# Swapping side chains on a minibinder for an ESAT-6-like protein

The target is an ESAT-6-like protein from Thermomonosporaceae.

Target sequence: MVLIQAEFAAFREAERDFERALQRLETVLDNLEGDLEQSLAEWDGDARRAYAKARDRWDKSARDLHAELARLHRAIARAHLNFRSSSSTNVRMWSG

Starting binder sequence: SNPTSAEKAFAEVYEKYKAGEVKSADELIEKAQEKIRELAENGDTDPSIPFLYLLLDDIDKNFSEEEKEYILDVMYMIIMQ

The two are predicted to dock like this:
């Protein structure tokens, strides 16, 4: 029981660190065009459009990964809750 | 699946960082930007070049060394999917 709870806690901490980093990347991506507005105004229209396309691709990839992480978080939370509710009655039958 | 030239340049430096050949997230960003700039100087016009250069610059300016490492890990994961 203690080892299984420690493994869930360590796994959750690692995933929260990853989620925080992903949220920071999403924030940078959301703000990047605004942070560079004056520089981008000097670019020709084709270059600005190409830049925006590259940014949009990364935006989508980051948001898709965040959605996958959110699904994983829910699955881990559900498994942890099931262990906790069963641990008061029959911990020794659960090995993994 | 098909990383751009700038994405490949970043990924190569990231792999050296994980192997211990590049010693910090700060050095990783510096080396990746150097390789990306070299692509532009050699005539590569792929739009990911200015994009990734500027993204790395913004990350470098806004985060601590430890925070940068986690963000760069996420970037690598996105590129290598």
């Amino acid at each position: 029981m203690v080892l299984i709870q420690a493994e869930f806690a360590a796994f959750r901490e690692a995933e929260r660190d990853f989620e925080r980093a992903l949220q920071r990347l999403e924030t940078v991506l959301d703000n990047l065009e605004g942070d560079l507005e004056q520089s981008l105004a000097e670019w020709d229209g084709d270059a600005r459009r190409a830049y925006a396309k590259a940014r949009d691709r990364w935006d989508k990839s980051a948001r898709d990964l965040h959605a996958e992480l959110a699904r994983l978080h829910r699955a881990i939370a559900r498994a942890h809750l099931n262990f906790r509710s069963s641990s008061s009655t029959n911990v020794r039958m659960w090995s993994g | 699946s098909n990383p751009t030239s700038a994405e490949k340049a970043f990924a190569e430096v990231y792999e050296k960082y994980k192997a211990g050949e590049v010693k910090s997230a700060d050095e990783l960003i510096e080396k990746a930007q150097e390789k990306i700039r070299e692509l532009a100087e050699n005539g590569d016009t792929d739009p990911s070049i200015p994009f990734l250069y500027l993204l790395l610059d913004d990350i470098d300016k806004n985060f601590s060394e430890e925070e940068k490492e986690y963000i760069l890990d996420v970037m690598y994961m996105i590129i290598m999917q």

All structures and effects on binding described here are computed rather than measured.

## Helix 3 and its neighbours

Q: What happens when the starting binder takes K18R in helix 1 and D58Y in helix 3?

A: Predicted binding is improved. The binder's Asp58 lay against target Val28, with its negative charge close to that of target Asp35. Tyr58 keeps the valine contact, adds target Asn31 and Leu32, and hydrogen-bonds to the asparagine. Binder position 18 has no lasting contact before or after, so trading repulsion for packing is the likelier cause, though the swaps are not tested separately. This mutant becomes the parent, the best design so far, on which further swaps are made.

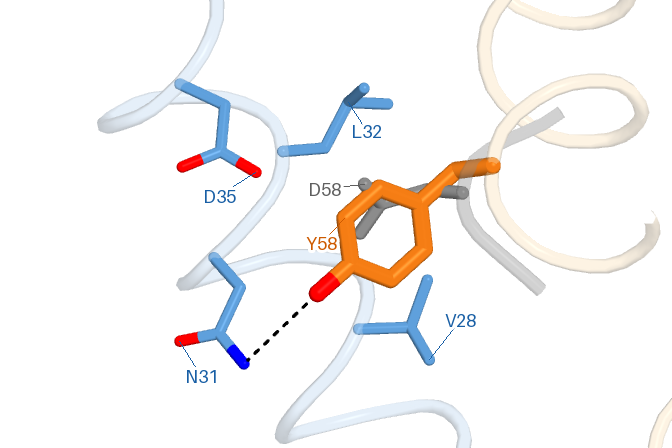
D58Y beside target Val28, Asn31, Leu32 and Asp35, with the old side chain gray, the new one orange and target residues blue. Throughout, dashed lines are the polar contacts of just the one model drawn; the text follows the consensus of the predictions, so the two can differ.

Q: How does the parent respond to E7Q in helix 1 with L54N in helix 3?

A: With a large predicted loss. The binder's Glu7 formed a salt bridge with target Arg57 and a hydrogen bond to target Trp58, while its Leu54 rested on target Leu36 and Trp43. The mutant cannot be placed reliably on the target. Losing the charge, putting a polar amide on a greasy patch, or both could be responsible.

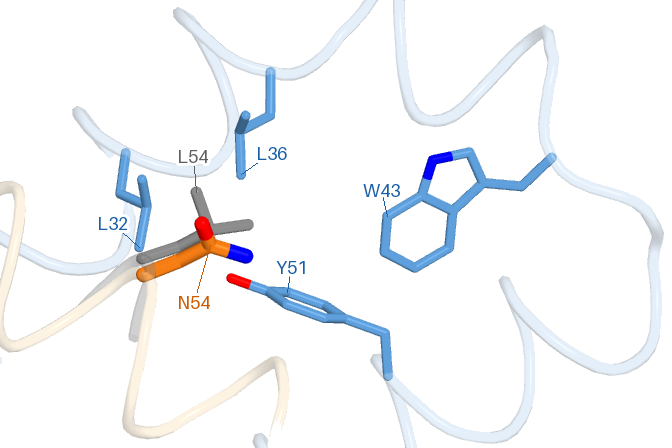
L54N with target Leu32, Leu36, Trp43 and Tyr51.

Q: What does L55A, in helix 3, do by itself?

A: It is predicted to diminish binding sharply. The binder's Leu55 sat against target Leu29 and Leu32, and with alanine no dependable complex emerges. A methyl group is probably too short to reach those leucines, leaving a gap between the helices.

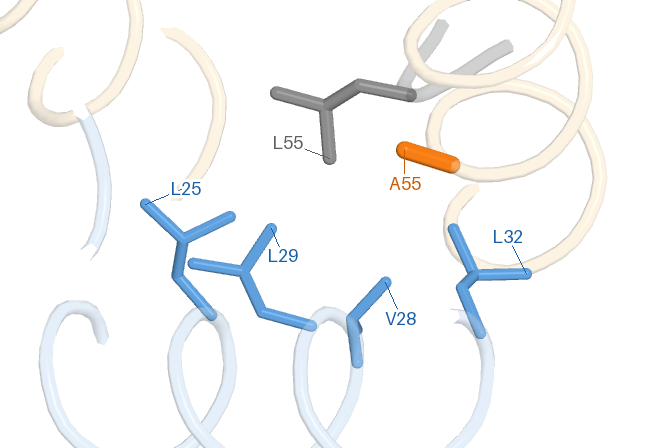
L55A with target Leu25, Val28, Leu29 and Leu32.

Q: One residue earlier, L54Y exchanges leucine for an aromatic ring. How does it fare?

A: It scores far below the parent, with no convincing bound arrangement. Tyrosine is longer, flatter and more polar than leucine, and it may not fit the space beside target Leu36 and Trp43.

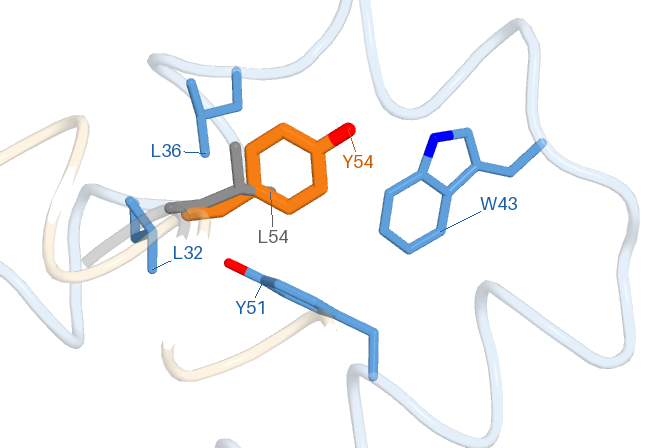
L54Y with target Leu32, Leu36, Trp43 and Tyr51.

Q: What if E7Q and L54N are joined by Y58E in helix 3?

A: Predicted binding is again greatly reduced, and the binder's placement is uncertain. Glutamate removes the ring that met target Val28, Asn31 and Leu32, and could restore repulsion with target Asp35. The other two swaps already bring a large loss together, however, so the cost of Y58E is unknown.

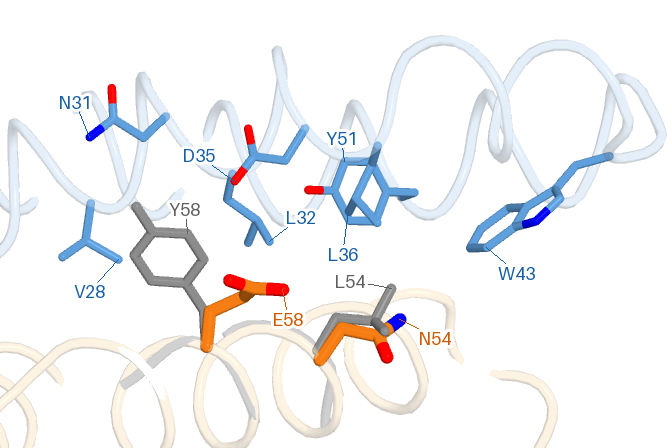
Y58E and L54N overlaid on the parent's pose, with target Val28, Asn31, Asp35, Leu36 and Trp43.

## Helix 4 alongside helix 3

Q: I78L exchanges isomers in helix 4. What is the effect?

A: The swap is predicted to be severely damaging. The binder's Ile78 nestled against target Trp58 and Ala62, whereas the mutant has no well-defined position on the target. The two side chains are alike in size and hydrophobicity, which suggests that the location of the branch matters.

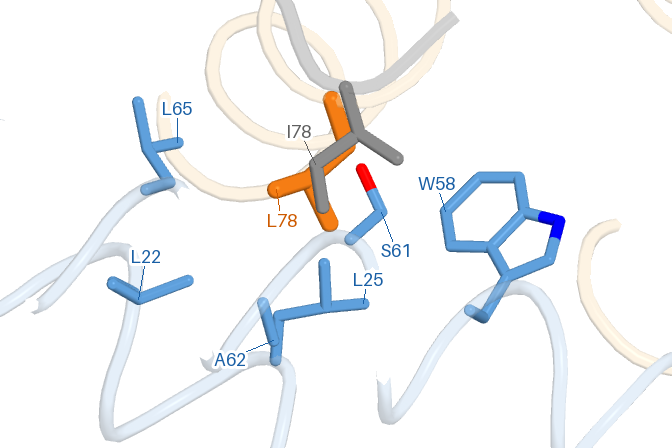
I78L with target Leu25, Trp58, Ala62 and Leu65.

Q: How do L52I and Y58F in helix 3 combine with F63R in the following loop?

A: The result is a large predicted loss, without a trustworthy complex. In the parent, Leu52 met target Trp58, Tyr58 hydrogen-bonded to target Asn31, and Phe63 touched target Val28. The mutant moves a branch, deletes a hydroxyl and brings charge to a nonpolar contact, and these effects cannot be separated.

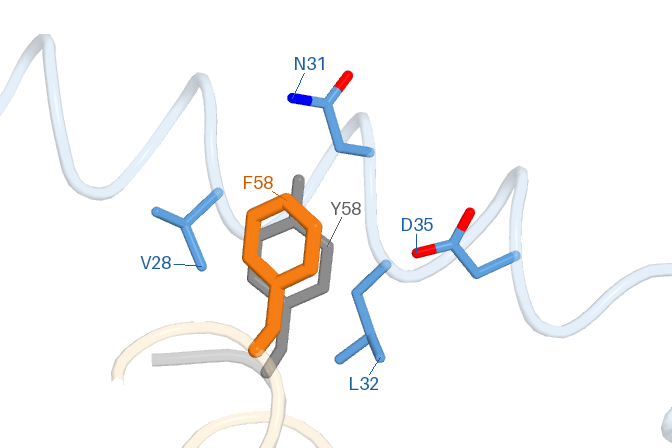
Y58F with target Val28, Asn31, Leu32 and Asp35.

Q: E7F, Y58W and M77F put bulkier aromatic groups in helices 1, 3 and 4. What follows?

A: The mutant scores far below the parent and finds no clear way to dock. Phenylalanine at binder position 7 cannot keep the salt bridge to target Arg57, and tryptophan may fit poorly beside target Asn31. The effect of replacing the binder's Met77, which touched target Phe18, cannot be read from this combination.

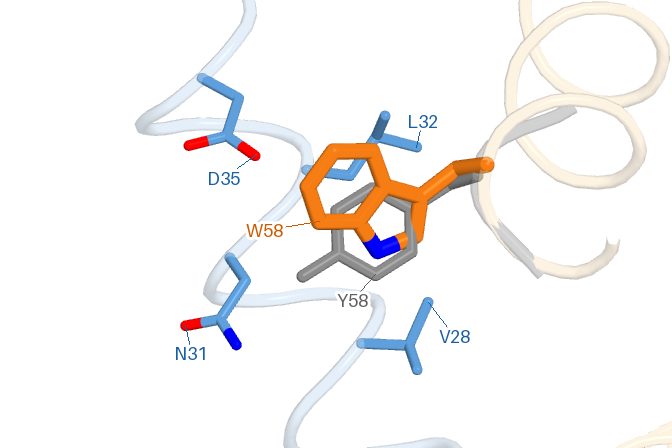
Y58W overlaid on the parent's pose, with target Val28, Asn31, Leu32 and Asp35.

Q: What happens when I78L is paired with Q81R at the binder's C-terminus?

A: Predicted binding is reduced, though less than with I78L alone. The binder's Leu78 keeps isoleucine's partners, target Trp58 and Ala62, and adds Ser61 and Leu65, so leucine can be accommodated. Where its Gln81 only grazed the surface, Arg81 hydrogen-bonds to target Ser61, leans on Leu65 and forms a salt bridge with Glu68. Elsewhere, binder Leu54 loses target Trp43. Arginine seems to compensate in part, but the added contacts do not displace the parent.

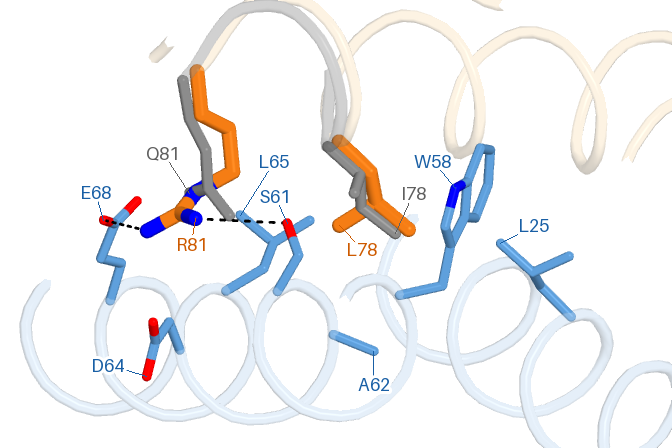
I78L and Q81R with target Trp58, Ser61, Ala62, Leu65 and Glu68.

Q: How does helix 4 take two leucines, Y70L and V74L?

A: They are predicted to diminish binding greatly, and no reliable complex results. The binder's Tyr70 only brushed target Asp17 and Ala21, but its Val74 was tucked among target Phe18, Ala21, Leu22 and Leu25. Crowding at position 74 is plausible, although neither swap is tried alone.

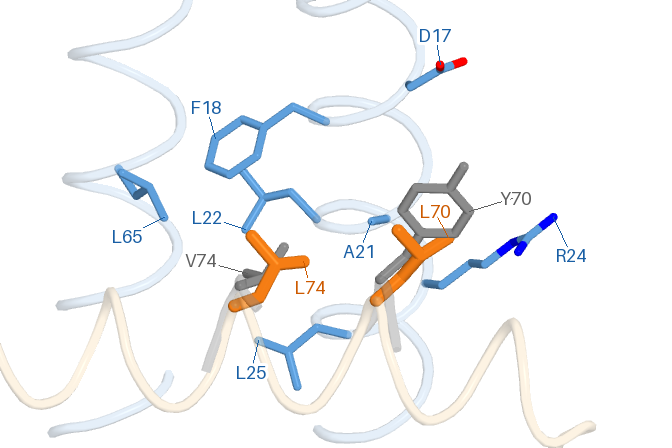
V74L and Y70L with target Asp17, Phe18, Ala21, Leu22 and Leu25.

Q: What comes of L54S in helix 3 with E67K in helix 4?

A: A large predicted loss, with the binding mode unresolved. Serine offers little to target Leu36 and Trp43. Lysine puts a positive charge where the binder's Glu67 paired with target Arg24, potentially turning attraction into repulsion. Either could account for the result.

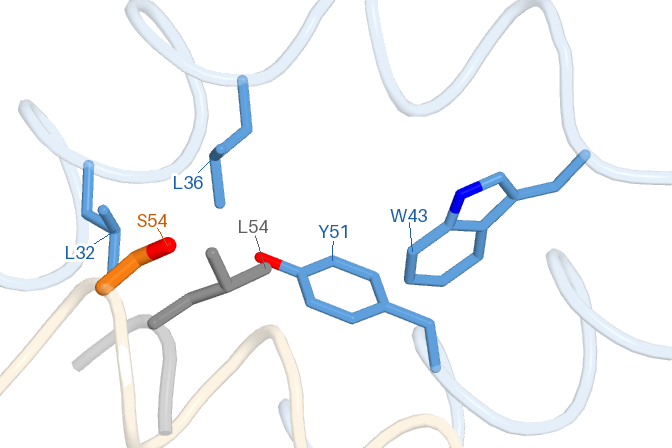
L54S with target Leu32, Leu36, Trp43 and Tyr51.

Q: Where does L55G, in helix 3, rank?

A: It scores far below the parent and, like the alanine mutant, lacks a credible docked structure. Glycine leaves no side chain for target Leu29 and Leu32 and tends to loosen helices. Both results suggest that binder position 55 needs hydrophobic bulk.

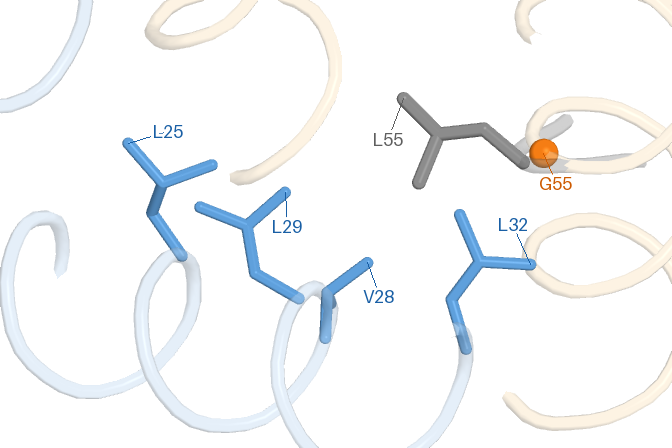
L55G with target Leu25, Val28, Leu29 and Leu32.

Q: What does M77F, in helix 4, do alone?

A: It is predicted to boost binding. The binder's Met77 touched target Phe18, and Phe77 keeps that contact while reaching target Leu65. The broad ring may help by spanning the two target helices. M77F is carried into the new parent.

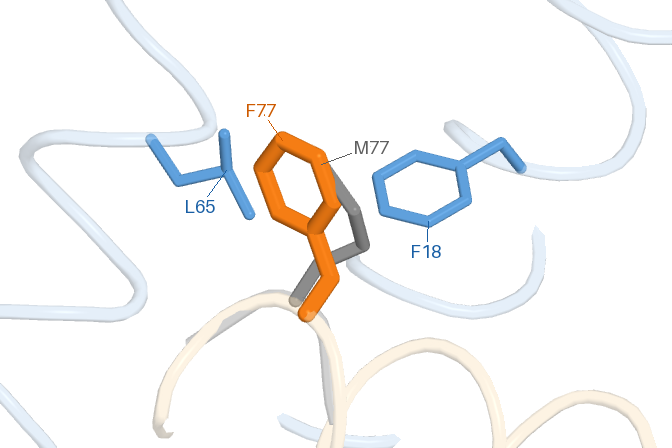
M77F with target Phe18 and Leu65.

## The rim and the core

Q: How do L28F in helix 2, D60K in helix 3 and Y70K in helix 4 fare together?

A: They are predicted to be advantageous, and all three join the parent. Binder positions 28 and 60 make no persistent contact before or after, and Lys70 merely skims target Ala21, as the tyrosine did. The contacts do not explain the gain.

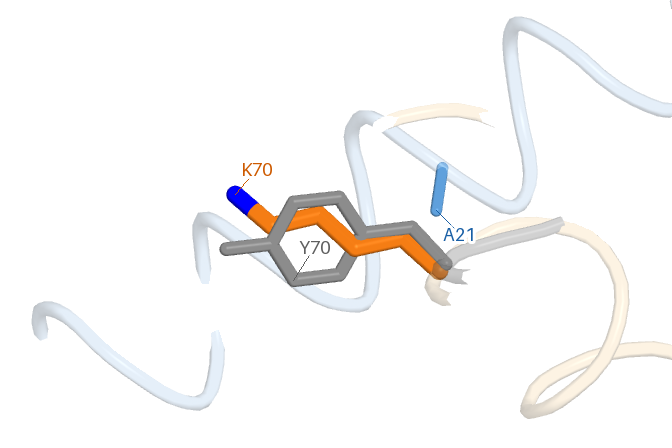
Y70K with target Ala21.

Q: What is the effect of P50L and Y58R, both in helix 3?

A: Predicted binding is essentially unchanged, so the parent stays. The binder's Leu50 meets target Trp43 as proline did. Its Arg58 keeps target Leu32, gives up Val28 and Asn31, and forms a salt bridge with Asp35. Nearby packing shifts: binder Leu54 trades target Leu36 and Tyr51 for Leu32, and binder Leu55 and Ile59 pick up target Val28. The hydrogen bond from binder Ser48 to target Arg57 disappears. Gains and losses appear to cancel.

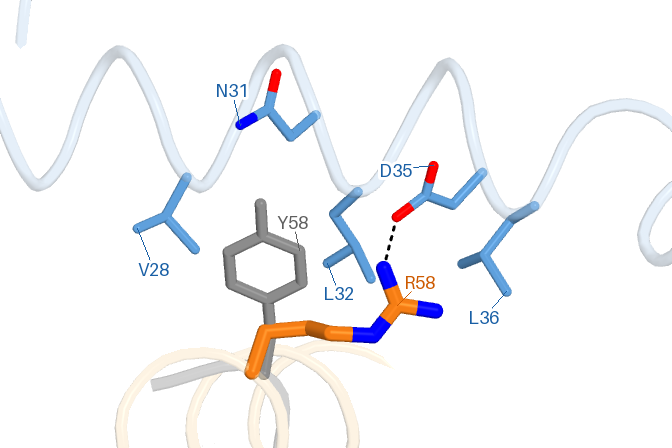
Y58R with target Val28, Asn31, Leu32, Asp35 and Leu36.

Q: Y17F removes a hydroxyl from helix 1. What happens?

A: The swap is predicted to be tolerated, with no gain, and is not kept. Neither ring engages the target steadily, which fits a neutral result. Binder Phe63 loses touch with target Arg24 at no evident cost.

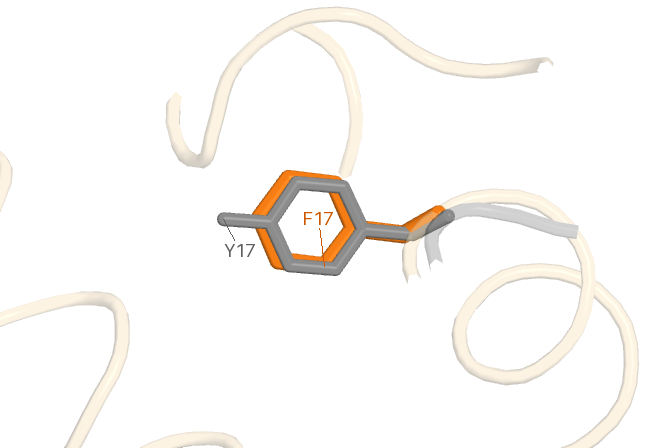
A close-up of Y17F in the binder.

Q: How does F51L in helix 3 perform with E67Q and M75K in helix 4?

A: Predicted binding is drastically reduced, and the mutant cannot be positioned with confidence. The binder's Phe51 lay among target Leu29, Tyr51, Ala54, Arg55 and Trp58. Its Met75 met target Leu25 and Trp58, and its Glu67 paired with target Arg24. Shrinking a central side chain, burying a charge and neutralizing a salt bridge could each contribute.

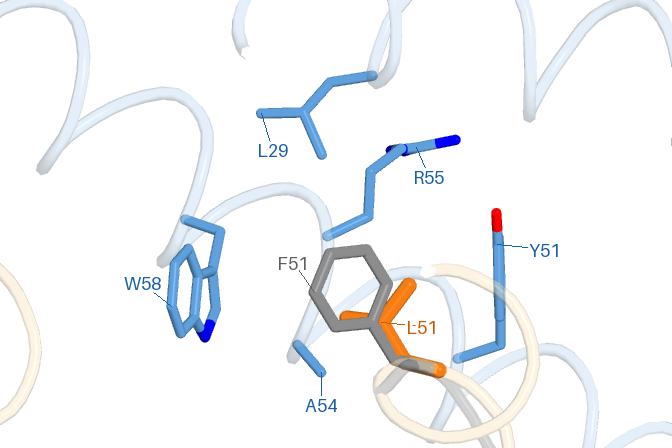
F51L overlaid on the parent's pose, with target Leu29, Tyr51, Ala54, Arg55 and Trp58.

## The C-terminal edge

Q: What does Q81K do at the binder's C-terminus?

A: It scores about level with the parent and is not adopted. The binder's Gln81 made only glancing contact with target Ser61 and Leu65, whereas Lys81 forms a salt bridge with target Glu68. Meanwhile, binder Tyr58 loses its hydrogen bond to target Asn31, and binder Phe63 loses target Arg24. These losses may offset the bridge, or an exposed ion pair may simply be worth little.

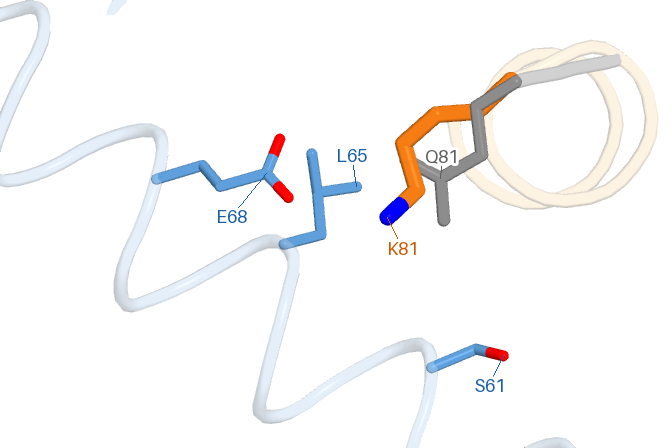
Q81K with target Ser61, Leu65 and Glu68.

Q: F77M returns methionine to helix 4. How does it compare with the parent?

A: Predicted binding is about the same, and the parent keeps Phe77. Methionine holds target Phe18 but not Leu65. Binder Gln81 gains a hydrogen bond to the backbone of target Ser61, while binder Ser48 loses its bond to target Arg57. Binder Glu7 and Ile78 no longer pack against target Trp58 and Leu65, respectively. The ring's earlier advantage may therefore be modest, or may depend on the swaps made since.

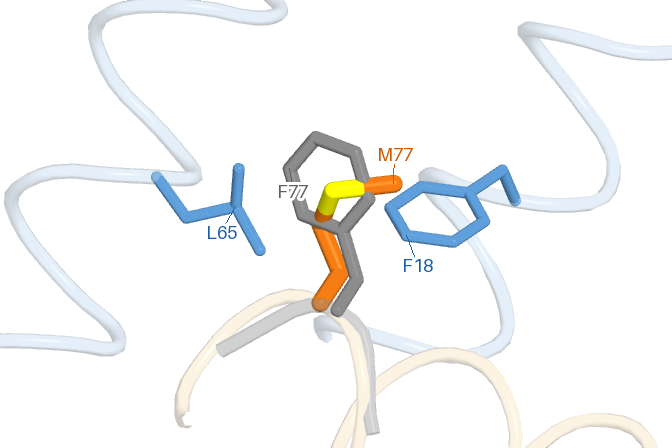
F77M with target Phe18 and Leu65.

## The whole interface

The best design carries K18R, L28F, D58Y, D60K, Y70K and M77F. Its predicted binding is greatly improved over the start, and its interface is modelled with confidence.

Final binder sequence: SNPTSAEKAFAEVYEKYRAGEVKSADEFIEKAQEKIRELAENGDTDPSIPFLYLLLDYIKKNFSEEEKEKILDVMYFIIMQ

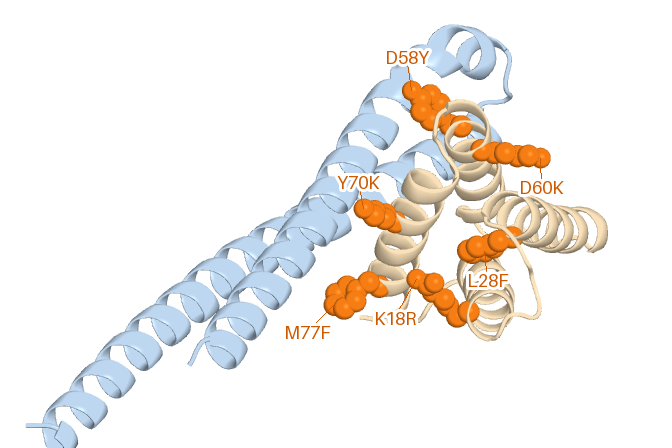
The final complex, with the target pale blue, the binder pale orange and side chains that differ from the start as orange spheres.

The predictions favor a closely fitted hydrophobic face on binder helices 3 and 4. In helix 3, Leu54 covers target Leu36 and Trp43, and Leu55 meets target Leu25, Leu29 and Leu32. In helix 4, Ile78 is preferred to leucine beside target Trp58 and Ala62. Single swaps support these three choices. The binder's Phe51, Leu52, Phe63, Val74 and Met75 also look worth keeping, though they are changed only in combinations, and its untested Ile71 and Ile79 extend the same face.

Around this core, the predictions favor acidic residues at binder positions 7 and 67, opposite target Arg57 and Arg24, again judging from combined swaps. At binder position 58, near target Asp35, tyrosine or arginine appears more suitable than an acid. Position 77 accepts phenylalanine or methionine, with a possible edge for the ring, while lysine at position 81 brings no net gain. The changes to avoid are those that shrink or reshape the core's aliphatic side chains, put polar groups on the hydrophobic face, or set like charges opposite each other.